# Nanobody design against a bacterial DUF3781 domain-containing protein

Target, a DUF3781 domain-containing protein from bacteria: MNADHELLKNLDRLHTTELGIKRIKRNLSLDTDNVVDWCKTEINSANAVIIRNGKNWYVNVDNCIITINAYSYTIITAHKEN

Starting nanobody (VHH), with both chains numbered sequentially: QVQLQESGGGLVQAGGSLRLSCAASGRTSSLKVMGWFRQAPGKEREFVTAISYSGYFTNYADSVKGRFTISRDNAKNTAYLQMNSLKPEDTAVYYCAGQGRRSPGSRLRETYWGQGTQVTVSS

Folding the sequences together gives this model.
Amino acid sequence: MNADHELLKNLDRLHTTELGIKRIKRNLSLDTDNVVDWCKTEINSANAVIIRNGKNWYVNVDNCIITINAYSYTIITAHKEN
Amino acid sequence: QVQLQESGGGLVQAGGSLRLSCAASGRTSSLKVMGWFRQAPGKEREFVTAISYSGYFTNYADSVKGRFTISRDNAKNTAYLQMNSLKPEDTAVYYCAGQGRRSPGSRLRETYWGQGTQVTVSS
């Protein structure tokens, strides 16, 4: 349950693809110029719950789930949990 | 501040089922996540499953997907692990775990652990 230490130490490595940016903005209805920075802020929230499962971290915060590959630090997607 | 007490472990034949319970007491409103880990002799403790307070976020290790189901009853402050189609490889001490929110500015949060309950699956 201490996987959040590893992710939080390495937030500067986070990135995503052009398609990932479009998908995250659509899924969350975001109007930000920087989706990756938005994700970093949410992941760093005191209320964020970070779970490592297999190759991914799953971050639950503010009714959102952010999925991150733990090897490449690629933000795969983010969406509302419902 | 939070105490976790597991129950439901035991000996079962391969293919059988068990249901584990984890009752939380104390400042249980601080628990954002409850989950299960397991440790077989000579191995590191490994993640099995976790569930958020809302119940909408669930996660399962690949080795148990489709066979294990986590749930929680927030009125009883209890998490459950239904284990079906058990295999000898599932033999381990199963630990309930809980996590609250981080303190502002801290990267560490309290992780609460139960005492563990033995699950033995015979072939």

Nothing was measured in the lab, and every structure and effect described here is a computed prediction.

## The CDR3 and CDR1 loops

Trial 1 made the edit R102F in the binder's CDR3, and predicted affinity decreased. A flexible, positively charged side chain became an aromatic ring. Neither the starting design nor the variant had a reliable binding pose, so contacts could not explain the drop. The starting design remained the best design so far.

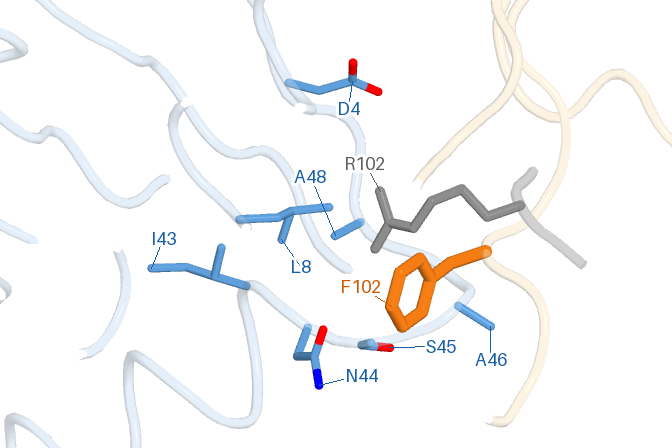
R102F near target residues L8, N44, S45 and A46, with the old side chain gray, the new one orange and the target's residues blue. Dashes in these pictures mark polar contacts in a single prediction; the text follows the consensus of the predictions, so the two can differ.

Trial 2 combined K32R in CDR1 with R107Y in CDR3, a pair that was expected to help. The binder now had a credible pose, in which Y107 lay against the target's H5, L8 and K9, while R32 only grazed target V49. A tyrosine ring can cover such a partly nonpolar patch, but the gain could not be assigned to either edit alone. Both were carried forward.

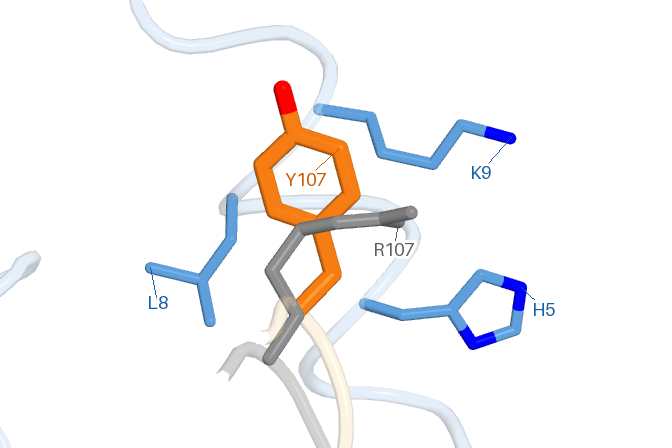
R107Y beside target residues H5, L8 and K9.

In trial 3, R102Q sharply decreased predicted affinity. The binder's R102 had packed against target L8, N44 and A46, hydrogen-bonded to the side chain and backbone of N44, and paired its own backbone with that of A46. With glutamine, the model no longer placed the binder reliably. Glutamine is polar but shorter and neutral, and probably could not bridge the same groups. The arginine stayed.

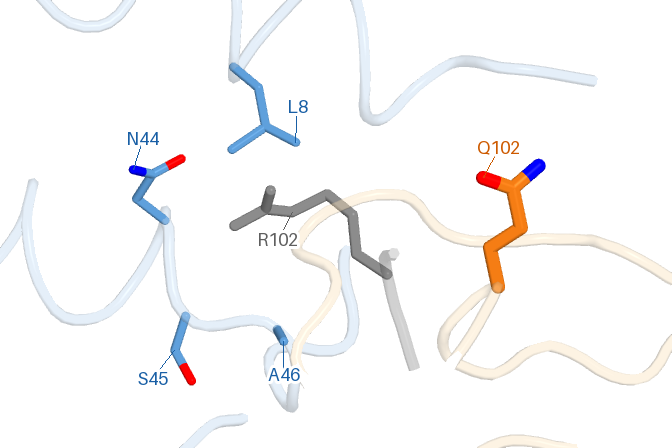
R102Q overlaid on the earlier design's pose, with target residues L8, N44, S45 and A46.

## CDR2 at the target's C-terminus, and the CDR3 contacts

Trial 4 introduced Y56G in CDR2, and predicted affinity increased greatly. The tyrosine had rested on the target's last residue, N82, whereas glycine only brushed E81 and N82. Elsewhere, binder V33 gained a contact with target M1, while binder R109 and W113 lost theirs with D4 and M1. Removing the side chain may have let the loop settle more comfortably against the end of the target chain. The edit was kept.

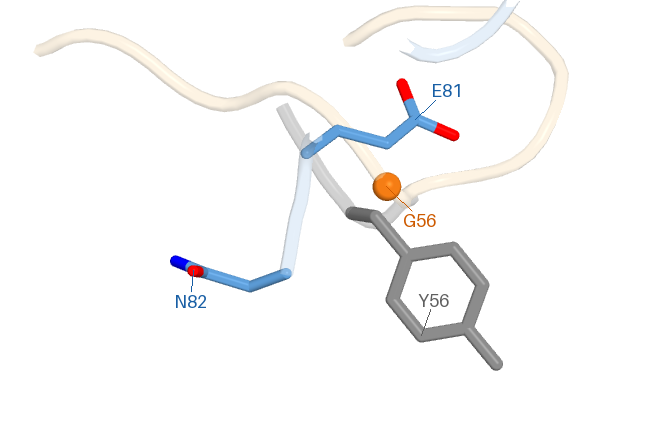
Y56G next to target residues E81 and N82.

Trial 5 paired Q99D and R102M in CDR3, which was expected to hurt badly. The binder's Q99 had touched target M1, and R102 had hydrogen-bonded to N44, S45 and A46 while packing on L8 and A46. The variant had no dependable pose. Methionine keeps much of arginine's length but lacks its hydrogen-bond donors, although the new negative charge at 99 could also have contributed. Neither edit was adopted.

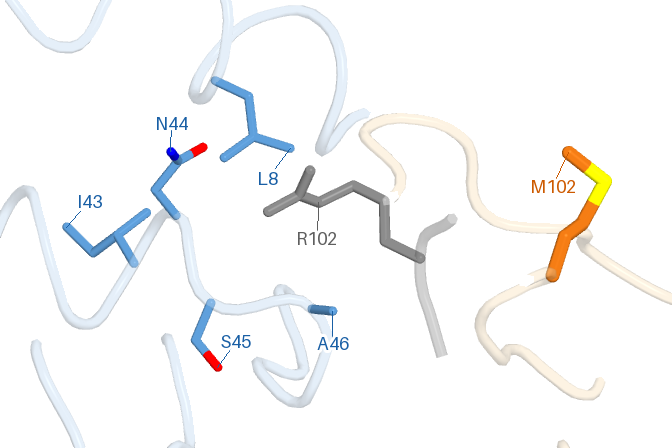
R102M overlaid on the earlier design's pose, with target residues L8, N44, S45 and A46.

Predicted affinity increased with the CDR3 edit R109L in trial 6. Arginine had formed a salt bridge with target D4 and a hydrogen bond to the backbone of A48. Leucine instead packed on H5 and I50, suggesting that this spot favored a nonpolar fit over a charge pair. The binder's R32 and Q99 also settled onto target V49, and Q99 hydrogen-bonded to the backbone of I50. Binder V33 and Q99 left target M1, and L108 left H5. This became the best design so far.

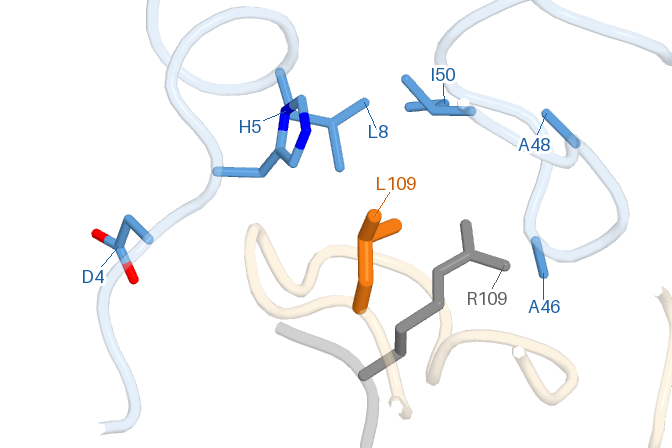
R109L among target residues D4, H5, A48 and I50.

Trial 7 restored the original arginine with Y107R, leaving predicted affinity essentially unchanged. Like tyrosine, it packed on target D4, L8 and K9 and kept a backbone-to-backbone hydrogen bond with H5. It also added a salt bridge to D4, with no net benefit, perhaps because an exposed charge pair competes with water. At this stage the ring was evidently not essential, but Y107 was retained.

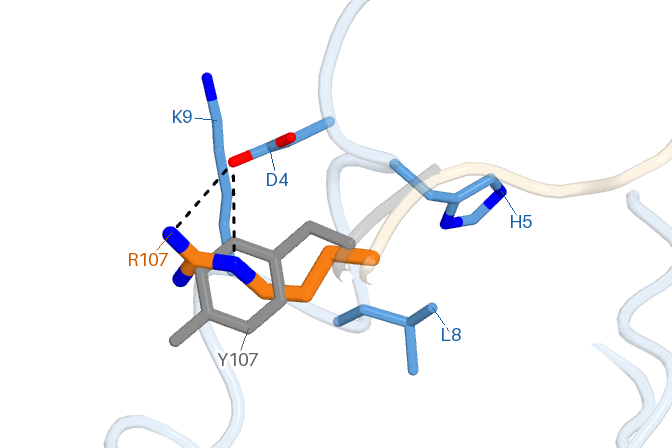
Y107R beside target residues D4, H5, L8 and K9.

## The target's strands and the loop around A46

In trial 8, the CDR2 edit F57H was expected to hurt severely. Phenylalanine had packed on the target's strand residues I51, Y58, N60 and I65, and with histidine the binding pose became uncertain. The smaller, more polar ring was probably a poor match for a surface built largely from isoleucine and tyrosine. F57 stayed in place.

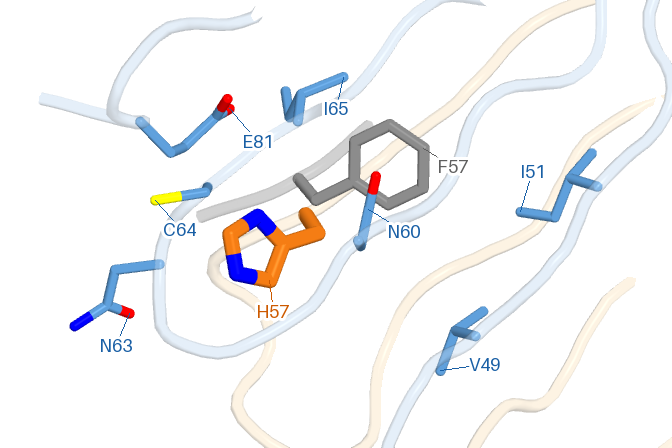
F57H near target residues I51, N60 and I65.

Trial 9 tested R101H in CDR3, and predicted affinity decreased. Arginine had packed along target A46 and N47 and hydrogen-bonded to N47. Histidine kept a hydrogen bond to N47 but lost the packing, which suggested that the long side chain mattered as well as its polar tip. The edit was dropped.

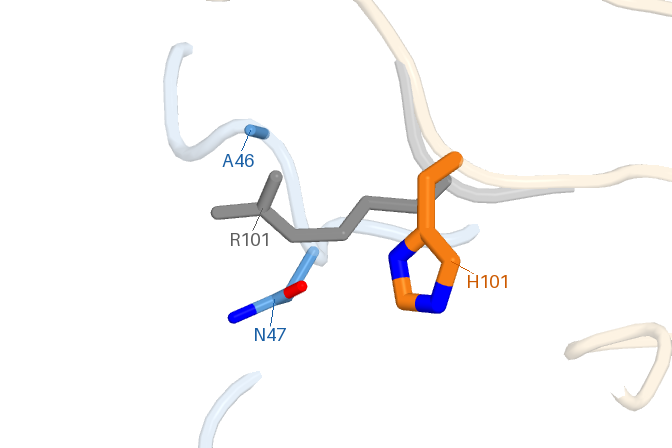
R101H beside target residues A46 and N47.

A large decrease in predicted affinity followed R102L in trial 10. Leucine made no lasting contact with the target, giving up arginine's packing on L8 and A46 and its hydrogen bonds to the backbone of N44, S45 and A46. The neighboring binder residue R101 shifted from target N47 to the backbone of S45 and A48, and Y107 lost its backbone bond with H5. Binder V33 gained a contact with I51, but the arginine seemed to have been holding much of CDR3 in position, and it was retained.

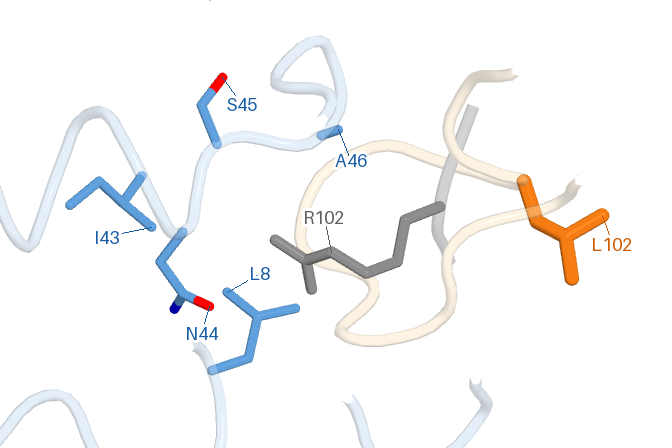
R102L with target residues L8, N44, S45 and A46.

Trial 11 combined F57W in CDR2 with Y107D in CDR3 and was expected to make little difference. Tryptophan kept the packing on target I51, Y58 and I65 and traded N60 for E81. Aspartate made only a glancing contact with L8, losing tyrosine's wider packing and its backbone bond with H5. Binder L109 moved from target H5 to D4, and R101 stopped packing on N47. A gain at one site may have offset a loss at the other, or both edits may have been neutral. Neither was carried forward.

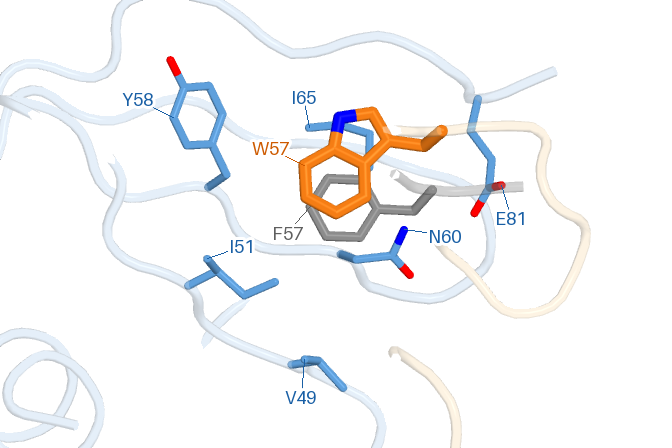
F57W among target residues I51, Y58, I65 and E81.

In trial 12, A50N in CDR2 caused predicted affinity to fall steeply. The binder's alanine had packed on target I51, and the variant could not be placed with confidence. Asparagine likely crowded this spot or buried a polar amide against a hydrophobic side chain. The alanine was kept.

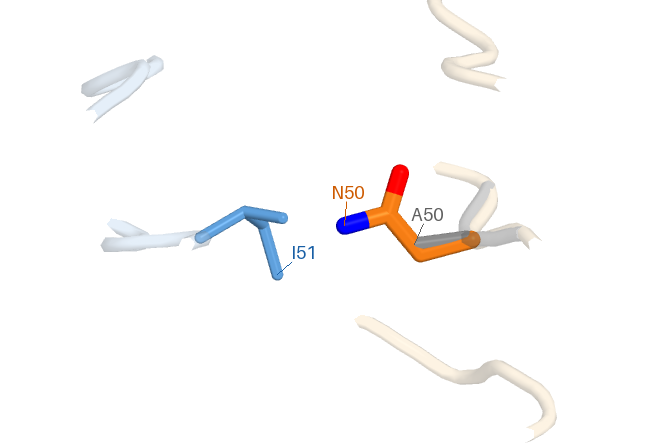
A50N overlaid on the earlier design's pose, with target residue I51.

Trial 13 made Y53R in CDR2, which was expected to help. Neither tyrosine nor arginine touched the target consistently, so direct contacts did not explain the gain. The only new contact was between binder F57 and target E81, hinting at an indirect effect on the loop. The variant became the best design so far.

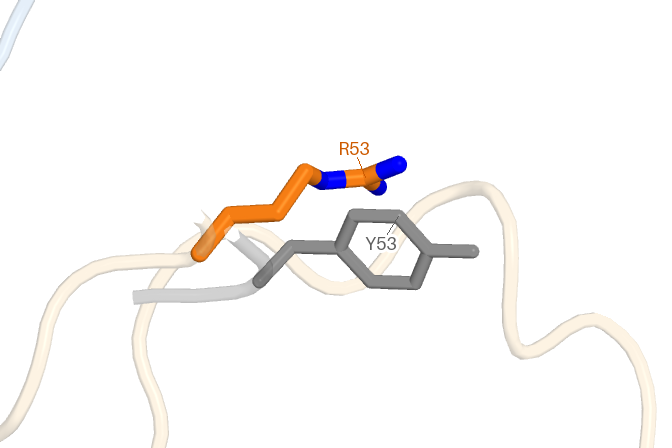
Y53R, with no target residue close enough to be drawn.

## Side chains across CDR3 and CDR2

With L109S in trial 14, predicted affinity decreased markedly. Leucine had packed on target H5 and I50, while serine held no stable contact. Binder R32 and Q99 lost their packing on target V49, and F57 lost E81. New contacts appeared from binder V33 and F37 to M1 and from L108 to H5, partly resembling the arrangement seen with R109. This supported the idea that a nonpolar side chain at 109 helped seat the binder, and leucine stayed.

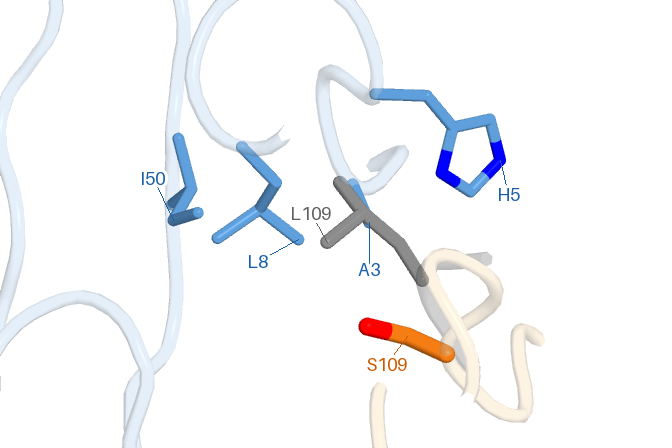
L109S near target residues H5 and I50.

Trial 15 changed CDR2 with N59S, an edit expected to hurt considerably. The binder's asparagine had hydrogen-bonded to target N53 and packed on N53 and Y58. Serine preserved only the hydrogen bond. Binder S54 and F57 also lost contacts with target E81, and R101 no longer packed on N47. As at position 101, a hydrogen bond without the accompanying packing appeared insufficient. The edit was not kept.

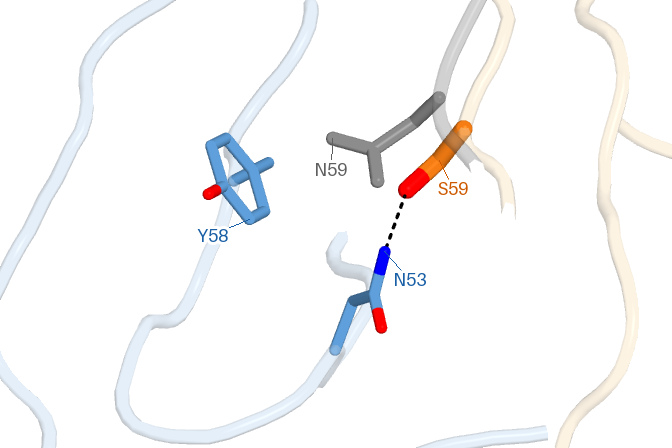
N59S beside target residues N53 and Y58.

In trial 16, Y107W brought a large drop in predicted affinity. Tryptophan still packed on target L8 and K9, but lost tyrosine's contact with D4 and the backbone bond with H5. Binder R101 also lost its packing on N47. Since the slimmer arginine had been tolerated here, the bulky double ring may have pushed the loop out of place. Tyrosine remained.

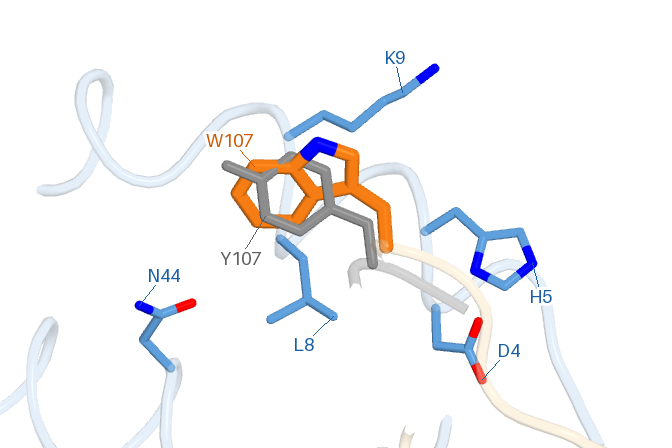
Y107W with target residues D4, H5, L8 and K9.

Trial 17 tried R102Y, and predicted affinity decreased heavily. In place of arginine's packing on target L8 and A46 and its backbone-directed hydrogen bonds, there was no reliable pose at all. Tyrosine can donate a hydrogen bond, but its rigid ring and single hydroxyl probably could not serve the backbones of both N44 and S45. R102 was again retained.

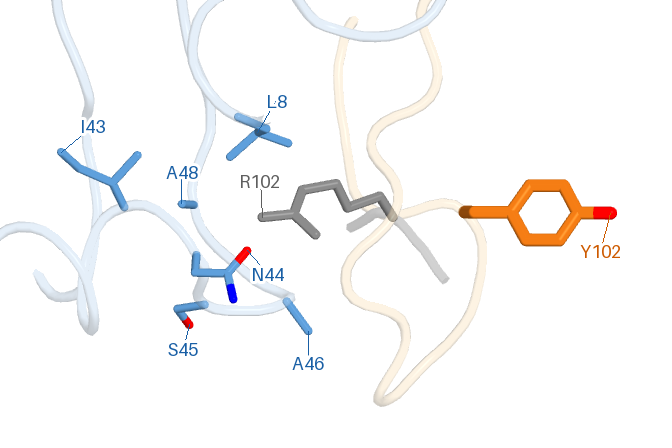
R102Y near target residues L8, N44, S45 and A46.

The two CDR3 edits of trial 18, P104L and Y107T, were together expected to hurt greatly. Leucine, like proline, only skimmed target A46. Threonine kept the contacts with D4, H5, L8 and K9 and added a hydrogen bond to D4. Binder R102 gained packing on N44, while F57 lost E81. These contacts did little to explain the result. Losing proline's stiffness may have loosened the loop, but neither edit was tested alone, and both were discarded.

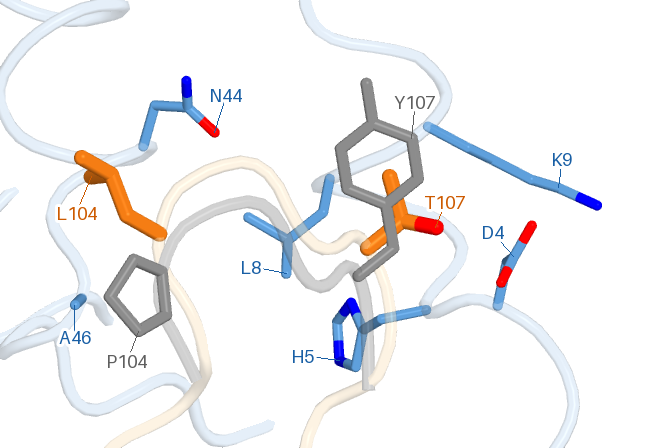
Y107T and P104L with target residues D4, H5, L8, K9 and A46.

Trial 19 introduced G56Q in CDR2, and predicted affinity decreased sharply. Glycine had by then formed a backbone-to-backbone hydrogen bond with target N82, whereas the glutamine variant had no trustworthy pose. Both tyrosine and glutamine had fared much worse than glycine, suggesting that this position needed either the free space or a backbone shape that glycine adopts easily. G56 stayed.

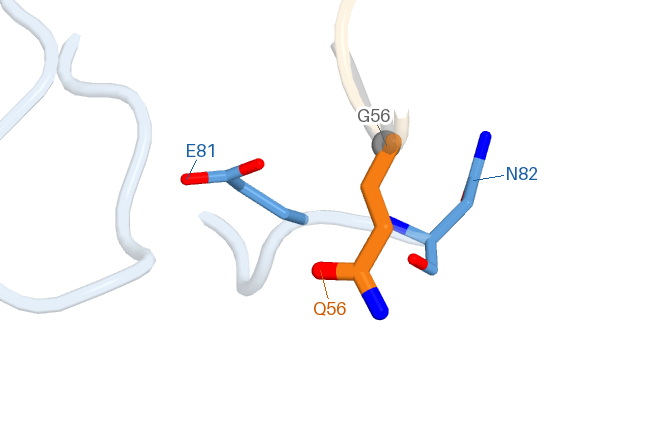
G56Q overlaid on the earlier design's pose, with target residues E81 and N82.

## The interface as a whole

The best design overall came from trial 13 and carried K32R, Y53R, Y56G, R107Y and R109L. It had a confidently modelled interface and far higher predicted affinity than the starting design.

Final sequence: QVQLQESGGGLVQAGGSLRLSCAASGRTSSLRVMGWFRQAPGKEREFVTAISRSGGFTNYADSVKGRFTISRDNAKNTAYLQMNSLKPEDTAVYYCAGQGRRSPGSYLLETYWGQGTQVTVSS

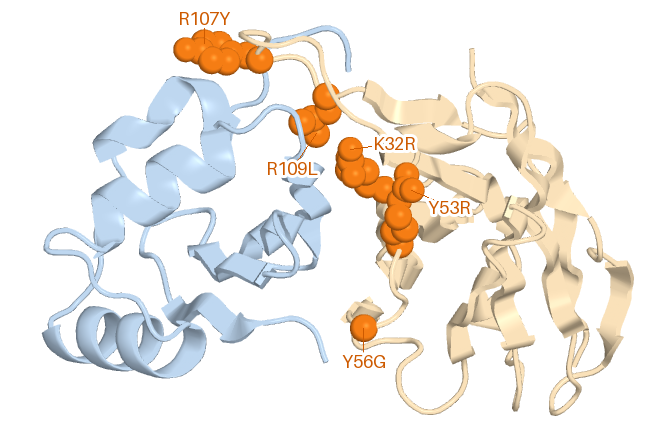
The final complex, with the target pale blue, the binder pale orange and the side chains that differ from the start shown as orange spheres.

Along the target's N44 to N47 stretch, the predictions favored long side chains that both packed and donated hydrogen bonds. Binder R102 reached the backbone of N44, S45 and A46, and every variant that replaced it did worse. R101 covered A46 and N47 better than histidine did, with R32 also engaging N47.

On the target's strands, the predictions favored nonpolar packing: a large hydrophobic ring at binder position 57 against I51, Y58 and I65, alanine at 50 near I51, and leucine at 109 against I50 and H5. Binder V33 and F47 added to the packing on I51, though neither was varied. Asparagine at 59 supplied both packing and a hydrogen bond to target N53.

At the target's C-terminus, glycine at binder position 56 was preferred, bonding to the backbone of N82 while S52 and S54 hydrogen-bonded to E81. Arginine at 53 was favored without any steady contact. Position 107, facing target D4, L8 and K9, accepted tyrosine or arginine.

The predictions argued against replacing R102, shortening the side chains at 59 or 101, putting polar residues at 50, 57 or 109, and adding bulk at 56 or tryptophan at 107. Salt bridges to target D4 offered no predicted advantage over good packing.